# Swaps in a minibinder against a bacterial hemerythrin-like protein

The binder covers a helical surface of a bacterial hemerythrin-like domain-containing protein, where a nonpolar patch is bordered by glutamines and charged side chains. Two helices of the 94-residue minibinder lie against this surface.

Target sequence: MKVAGELLILTREHHSALSLANKCLNAVKANNEVEIQTLCAKISQNFKMDYSEHFDTEESTIFTFLSEKSDDLAQLCAQLTLEHQQLYKISSELANQPESLEKFGKLLKSHARLENRELFPNIDLLSAPQRRQILNSSAKHGSATIYE

Starting binder: MRRRGRLRSLSLEEIEQAANALIQIARFARGRRARAIFKLMRRAVRETFDVSADNGPAPEIERLLEEELNKFLRGEASSEEVKARLVEIYKRYS

Predicted starting complex, target first:
Amino acid sequence: MKVAGELLILTREHHSALSLANKCLNAVKANNEVEIQTLCAKISQNFKMDYSEHFDTEESTIFTFLSEKSDDLAQLCAQLTLEHQQLYKISSELANQPESLEKFGKLLKSHARLENRELFPNIDLLSAPQRRQILNSSAKHGSATIYE
Amino acid sequence: MRRRGRLRSLSLEEIEQAANALIQIARFARGRRARAIFKLMRRAVRETFDVSADNGPAPEIERLLEEELNKFLRGEASSEEVKARLVEIYKRYS
């Protein structure tokens, strides 16, 4: 699938999120207790700081802009906004509730896939100024953190 | 191990972030999807406060938050006014 240039930074950050999600799910599947505890500690410490810029850009630009294009996109953007809050909450609890690591990994994976597959293909509905706002906001992100 | 009936203490930043998210979700509550979006809003409130529906202030919190969001949807309050009230409600119960 071809990715619009204004979405390249967000899409790269989704790739990193999918890598993190897979690490979570693989650790759980392997019953690797050391890796589970390591991931829970790192995610609870860092996830909000690492992802807040990504989520803020989406909510302030592409979610706002696309939600105005149809009722179906409005519902999708509402769901995605709720999932941001769910990810923040679950991530903050992982150091004390490592049994939630699988739920976190599944949600992060499905969330990134939903944006890539159902939201981002609609970028051509947006005006050039709207697309530039997405690019400009995402260009300010610090990149790659807890997955390295 | 789960602590029964506790409310988590929320920082001001966490409260403001939750209020902004609810306002964003409420802005999407138009057209034929409005009922589904209100269901998402209700779920967001429950998860923000991390309480069971049975033994905490969640029903009162949900009612108060829904009243304020409905004022916004009816044009009876600005988003800034509703955000301030949502923050106050969250502070009361955090």
């Amino acid at each position: 699938m071809k990715v619009a240039g204004e979405l390249l930074i967000l899409t790269r950050e989704h790739h990193s999120a999918l890598s993190l999600a897979n690490k979570c799910l693989n650790a759980v599947k392997a019953n690797n207790e050391v890796e589970i505890q390591t991931l829970c500690a790192k995610i609870s410490q860092n996830f909000k700081m690492d992802y807040s810029e990504h989520f803020d850009t989406e909510e302030s630009t592409i979610f706002t802009f696309l939600s105005e294009k149809s009722d179906d996109l409005a519902q999708l953007c509402a769901q995605l906004t709720l999932e941001h809050q769910q990810l923040y909450k679950i991530s903050s609890e992982l150091a004390n509730q490592p049994e939630s690591l699988e739920k976190f990994g599944k949600l992060l994976k499905s969330h990134a896939r939903l944006e890539n597959r159902e939201l981002f293909p609609n970028i051509d509905l947006l005006s050039a100024p709207q697309r530039r706002q997405i690019l400009n906001s995402s260009a300010k992100h610090g990149s790659a953190t807890i997955y390295e | 191990m789960r602590r029964r009936g506790r409310l988590r203490s929320l920082s001001l930043e966490e409260i403001e972030q939750a209020a902004n998210a609810l306002i964003q979700i409420a802005r999407f509550a138009r057209g034929r999807r409005a009922r589904a979006i209100f269901k998402l809003m209700r779920r967001a409130v429950r998860e923000t406060f991390d309480v069971s529906a049975d033994n905490g202030p969640a029903p009162e919190i949900e009612r108060l938050l829904e009243e304020e969001l409905n004022k916004f949807l009816r044009g009876e309050a600005s988003s800034e006014e509703v955000k301030a009230r949502l923050v106050e409600i969250y502070k009361r119960y955090s």

The target's patch includes F63, C77, A78 and L82, with D71 and D72 at one end and Q85, Q86 and K89 toward the other. All structures and outcomes here are computed, and none has been measured. Each swap is made in the binder, starting from the incumbent, the best design so far.

## 1. E47->R

Binder E47, on helix 2, rests against target Q86 and hydrogen bonds to it. Arginine here is predicted to impair binding. The variant has no reliable placement on the target, but the reversed charge may be unwelcome near target K89.

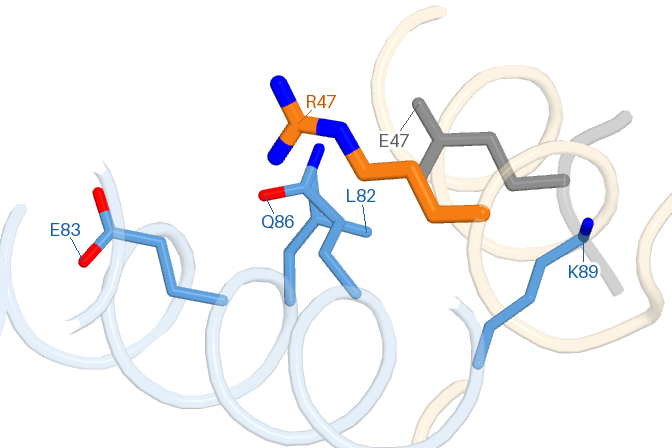
E47->R laid onto the earlier pose, with the old side chain gray, the new one orange, and target L82, E83, Q86 and K89 blue. In every panel, a dashed line is a polar contact in that particular model; only those that persist from model to model count as bonds in the text.

## 2. Q24->R

On helix 1, Q24 hydrogen bonds to the target's T64 and E59 backbone, and touches its T81. The swap is predicted to impair binding. The binder's position becomes uncertain, possibly because a long, charged side chain is hard to accommodate here.

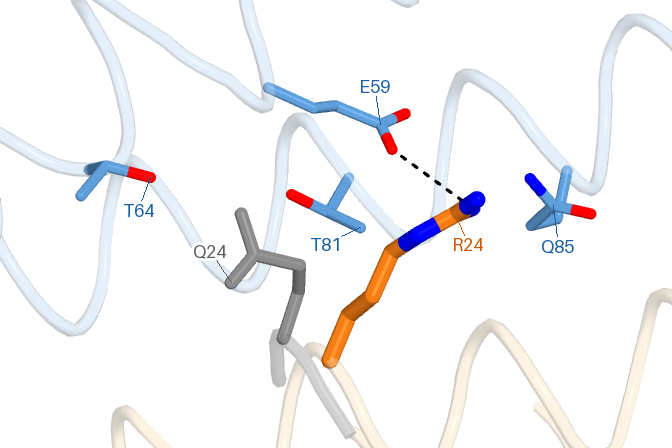
Q24->R beside target E59, T64, T81 and Q85.

## 3. R33->K

R33, on helix 2, lies against target D71 and Q75, with a salt bridge to D72 and a hydrogen bond to Q75. Lysine is predicted to improve binding, and this design becomes the incumbent. K33 keeps those interactions and also packs against target D72, while the backbone of binder E47 gains a hydrogen bond to target K89. Lysine's compact charged tip may fit this acidic spot better than arginine's broad one.

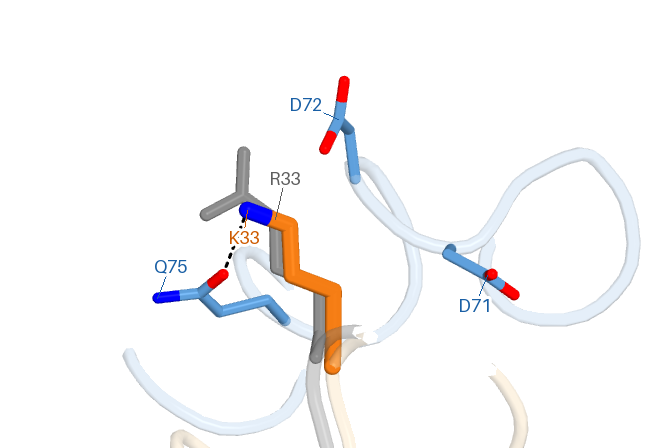
R33->K with target D71, D72 and Q75.

## 4. K33->A

Alanine replaces the lysine that pairs with target D72 and contacts D71 and Q75. The prediction is that binding is greatly impaired, so K33 stays. No dependable arrangement of the complex emerges. A methyl group can supply neither the salt bridge nor the hydrogen bond, which probably accounts for the loss.

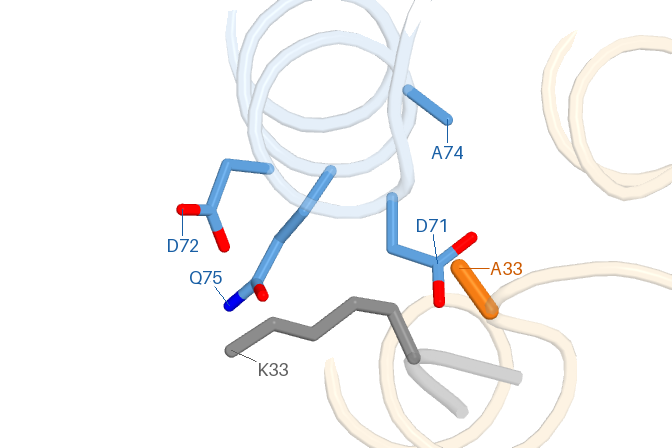
K33->A with target D71, D72, A74 and Q75.

## 5. I25->L

I25, on helix 1, sits against target T81 and L82. Its isomer leucine is predicted to impair binding severely. The model cannot place this variant with confidence. Since size and nonpolar character hardly change, the position of the side chain's branch is a likely cause.

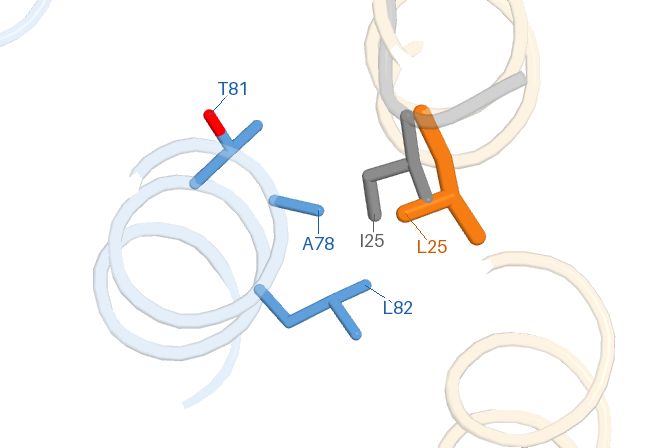
I25->L facing target A78, T81 and L82.

## 6. E47->A

In the incumbent, E47 meets target Q86 through its side chain and K89 through its backbone. Trimming it to alanine is predicted to impair binding, and leaves the docking in doubt. With arginine also unfavorable, the glutamate's own interaction with Q86 appears useful.

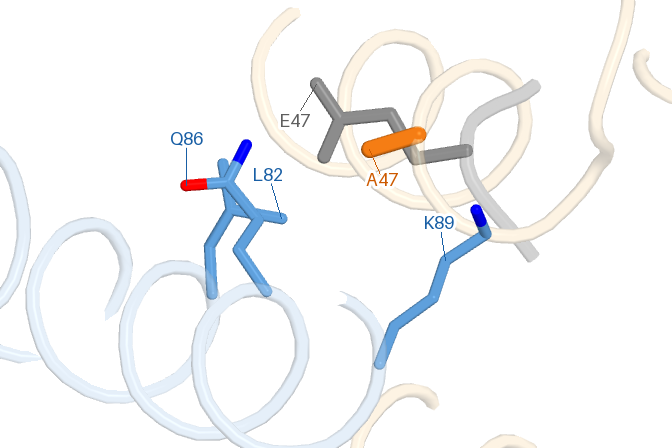
E47->A near target L82, Q86 and K89.

## 7. A21->V

A21, on helix 1, presses against target Q85. Predicted binding is impaired with valine. There is no trustworthy pose to inspect, but a branched side chain may crowd this close approach, and valine also favors helices less than alanine does.

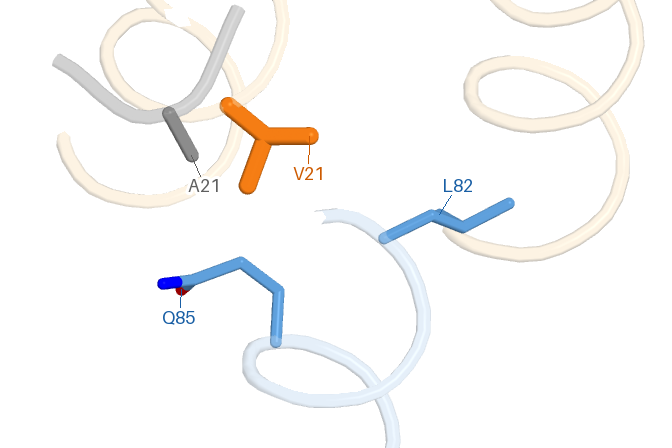
A21->V next to target L82 and Q85.

## 8. A21->L

The same alanine, in contact with target Q85, now becomes leucine. This too is predicted to impair binding, again without a settled placement. Leucine is comfortable in helices, so excess bulk is the simpler explanation for both swaps.

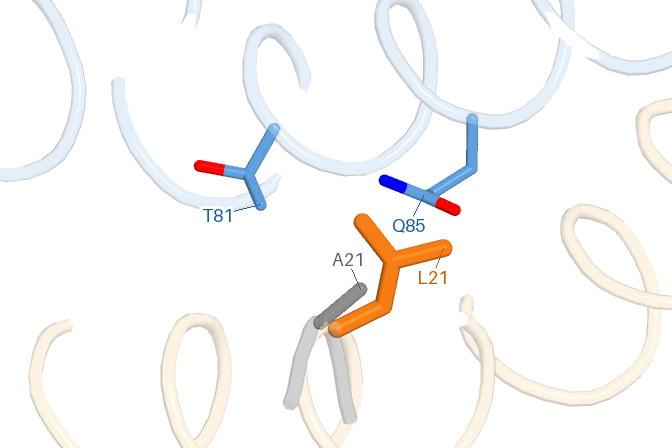
A21->L overlaid on the earlier pose, with target T81 and Q85.

## 9. R30->D

R30, in the loop between helices 1 and 2, only grazes target S67, E68 and D71. Aspartate is predicted to impair binding sharply. The resulting geometry is uncertain, but a negative charge near E68 and D71 would plausibly be repelled. Charges can act without close packing.

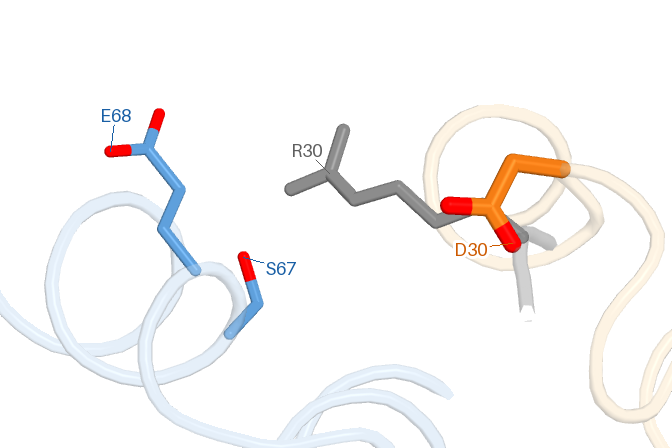
R30->D overlaid on the earlier pose, with target S67 and E68.

## 10. Q24->L

Leucine replaces the glutamine that touches target T81 and hydrogen bonds to T64 and the E59 backbone. The swap is predicted to improve binding greatly, and joins K33 in the incumbent. L24 lies against target E59 without either hydrogen bond. Elsewhere, binder E13 loses a salt bridge to target K48, and binder L40 loses contact with target L82.

The contacts alone do not explain the gain. Perhaps this partly buried site favors a nonpolar side chain, which sheds water more cheaply than glutamine or arginine.

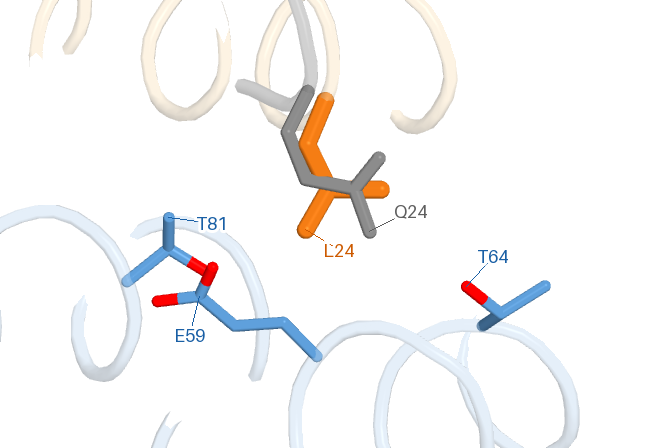
Q24->L among target E59, T64 and T81.

## 11. I25->M

In the new incumbent, I25 touches target A78, T81 and L82. Methionine is predicted to improve binding and is carried forward. M25 contacts only A78 and T81, while binder L40 regains target L82 and binder E13 regains its salt bridge to target K48. A flexible, unbranched chain may let the helices settle in a way that neither isoleucine nor leucine allows.

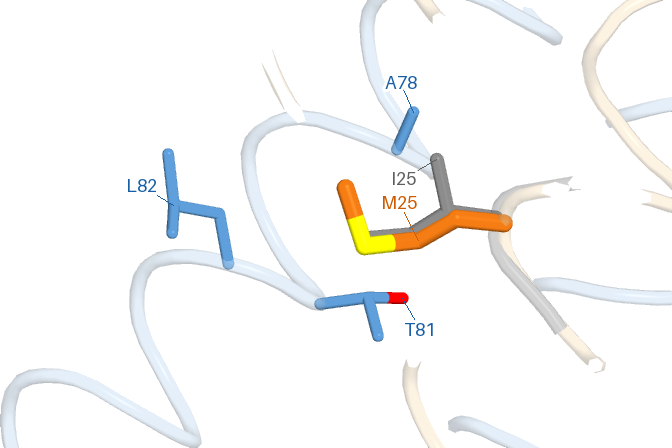
I25->M facing target A78, T81 and L82.

## 12. A77->L

Binder A77 lies in a loop and makes no lasting contact with the target. With leucine, predicted binding improves, making this design the incumbent. L77 has no stable contact either, so the interface offers no explanation. An effect on the binder's own fold is possible.

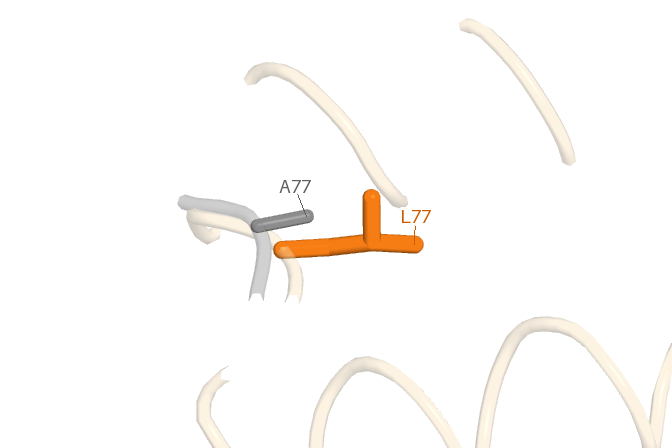
A77->L, with no target residue close enough to draw.

## 13. R4->A

R4, in the loop at the binder's N-terminus, has no consistent partner on the target. Binding is predicted to stay about the same, and the swap is not kept. A4 likewise finds no partner, suggesting that this side chain contributes little.

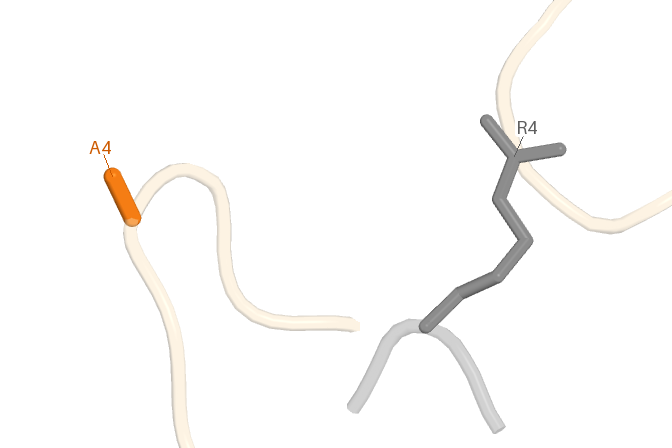
R4->A, with the old binder laid onto the new pose and no target residue nearby.

## 14. A58->F

A58 is another binder loop residue without a regular target contact. Phenylalanine leaves predicted binding essentially unchanged, so the incumbent stands. The ring does not engage the target, presumably because it is too far away.

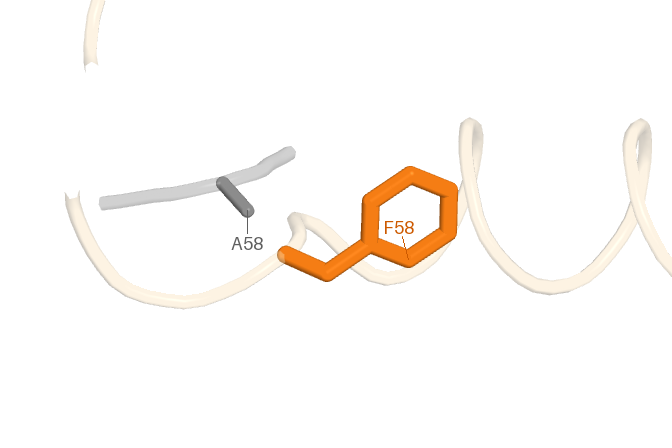
A58->F, with no target residue within drawing range.

## 15. E14->L

E14 belongs to helix 1 but has no persistent contact with the target. Leucine is predicted to impair binding heavily, and the complex is no longer modelled with confidence. No direct contact accounts for this. The glutamate may help organize the arginine-rich binder, or an exposed leucine may favor other arrangements.

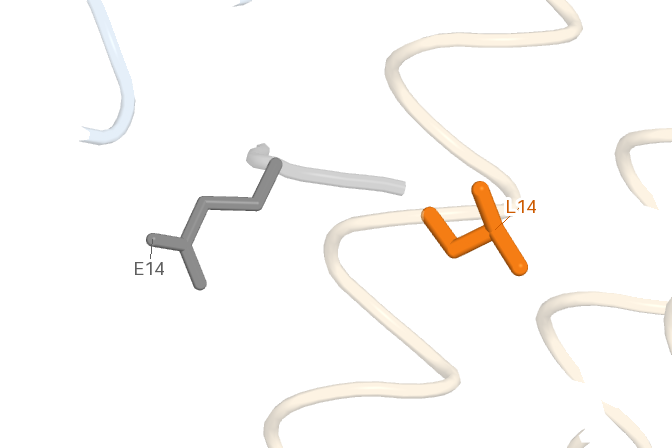
E14->L overlaid on the earlier pose, with no target residue near enough to show.

## 16. A18->L

A18, on helix 1, just brushes target Q85. A large impairment of binding is predicted for leucine. L18 does pack against Q85, and binder E13 against target K48. However, binder E47 stops packing against target Q86, and binder D50 loses its salt bridge to target K89, along with a like-charge approach to E93. The added bulk may shift the binder, buying local contact at the expense of its neighbors.

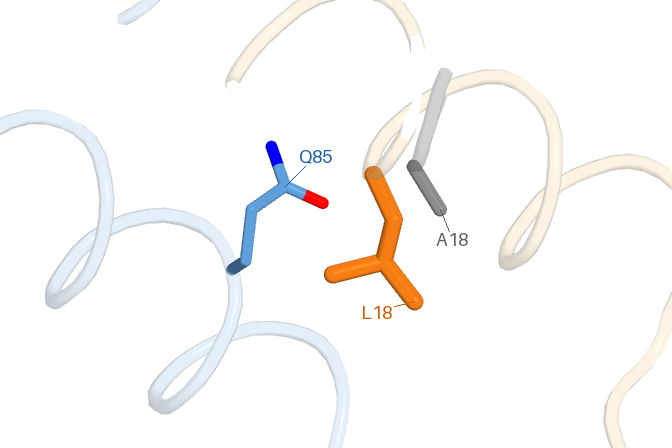
A18->L beside target Q85.

## 17. A21->S

Serine adds a hydroxyl to the alanine that rests on target Q85. Little change in binding is predicted, and the incumbent keeps A21. S21 still touches Q85, though binder L40 loses target L82. Taken with valine and leucine, this suggests that small size matters more here than polarity.

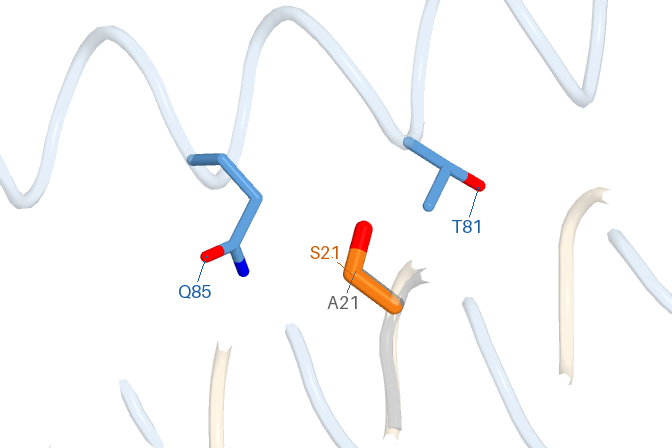
A21->S with target T81 and Q85.

## 18. A18->G

Glycine removes the methyl group of A18, which lightly touches target Q85. The swap is predicted to impair binding and is dropped. G18 remains in marginal contact with Q85, so the cost may come from glycine loosening helix 1.

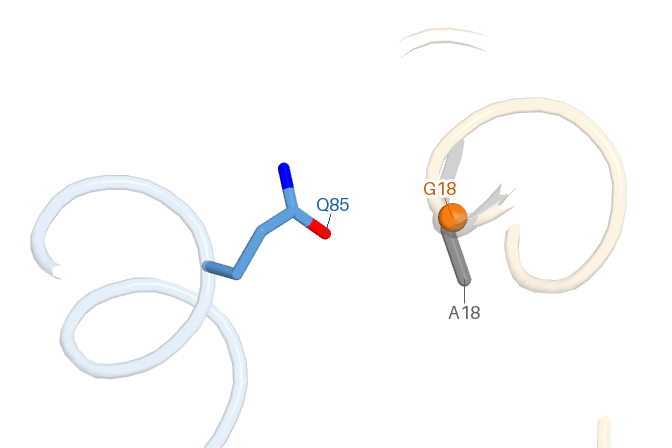
A18->G beside target Q85.

## What this target wants from a binder

The best design is number 12, carrying Q24->L + I25->M + R33->K + A77->L. It is predicted to bind far better than the starting binder, with a confidently modelled interface.

Final binder: MRRRGRLRSLSLEEIEQAANALILMARFARGRKARAIFKLMRRAVRETFDVSADNGPAPEIERLLEEELNKFLRGELSSEEVKARLVEIYKRYS

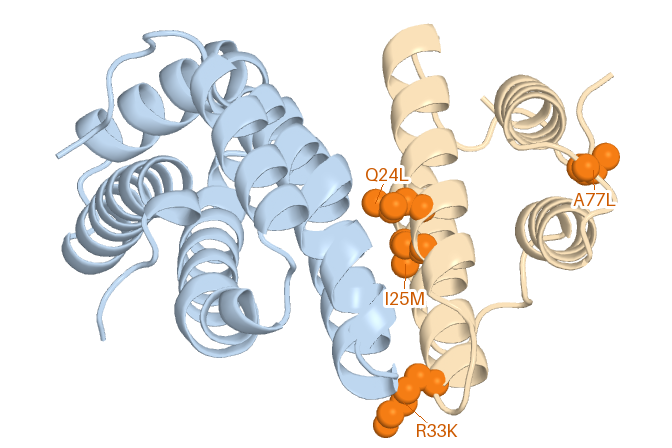
The whole final complex, with the target pale blue, the binder pale orange, and the side chains that differ from the start as orange spheres.

The predictions favor a nonpolar center, with binder L24 against target E59 and binder M25 against target A78 and T81. Binder F28 covers target F63, S67, A74, C77 and A78, while binder I37 and L40 extend the packing from target A74 to L82, although these three positions were not varied. Leucine is also favored at binder position 77, for no evident interface reason.

Around that center, the predictions favor complementary polar groups: lysine at binder position 33 for target D72 and Q75, and glutamate at 47 for target Q86. Opposite target Q85 they favor small residues, with alanine at binder position 18 and alanine or serine at 21.

The binder swaps they argue against are added bulk at 18 or 21, glycine at 18, arginine at 24, leucine at 14 or 25, alanine at 33, arginine or alanine at 47, and aspartate at 30 beside the target's acidic edge.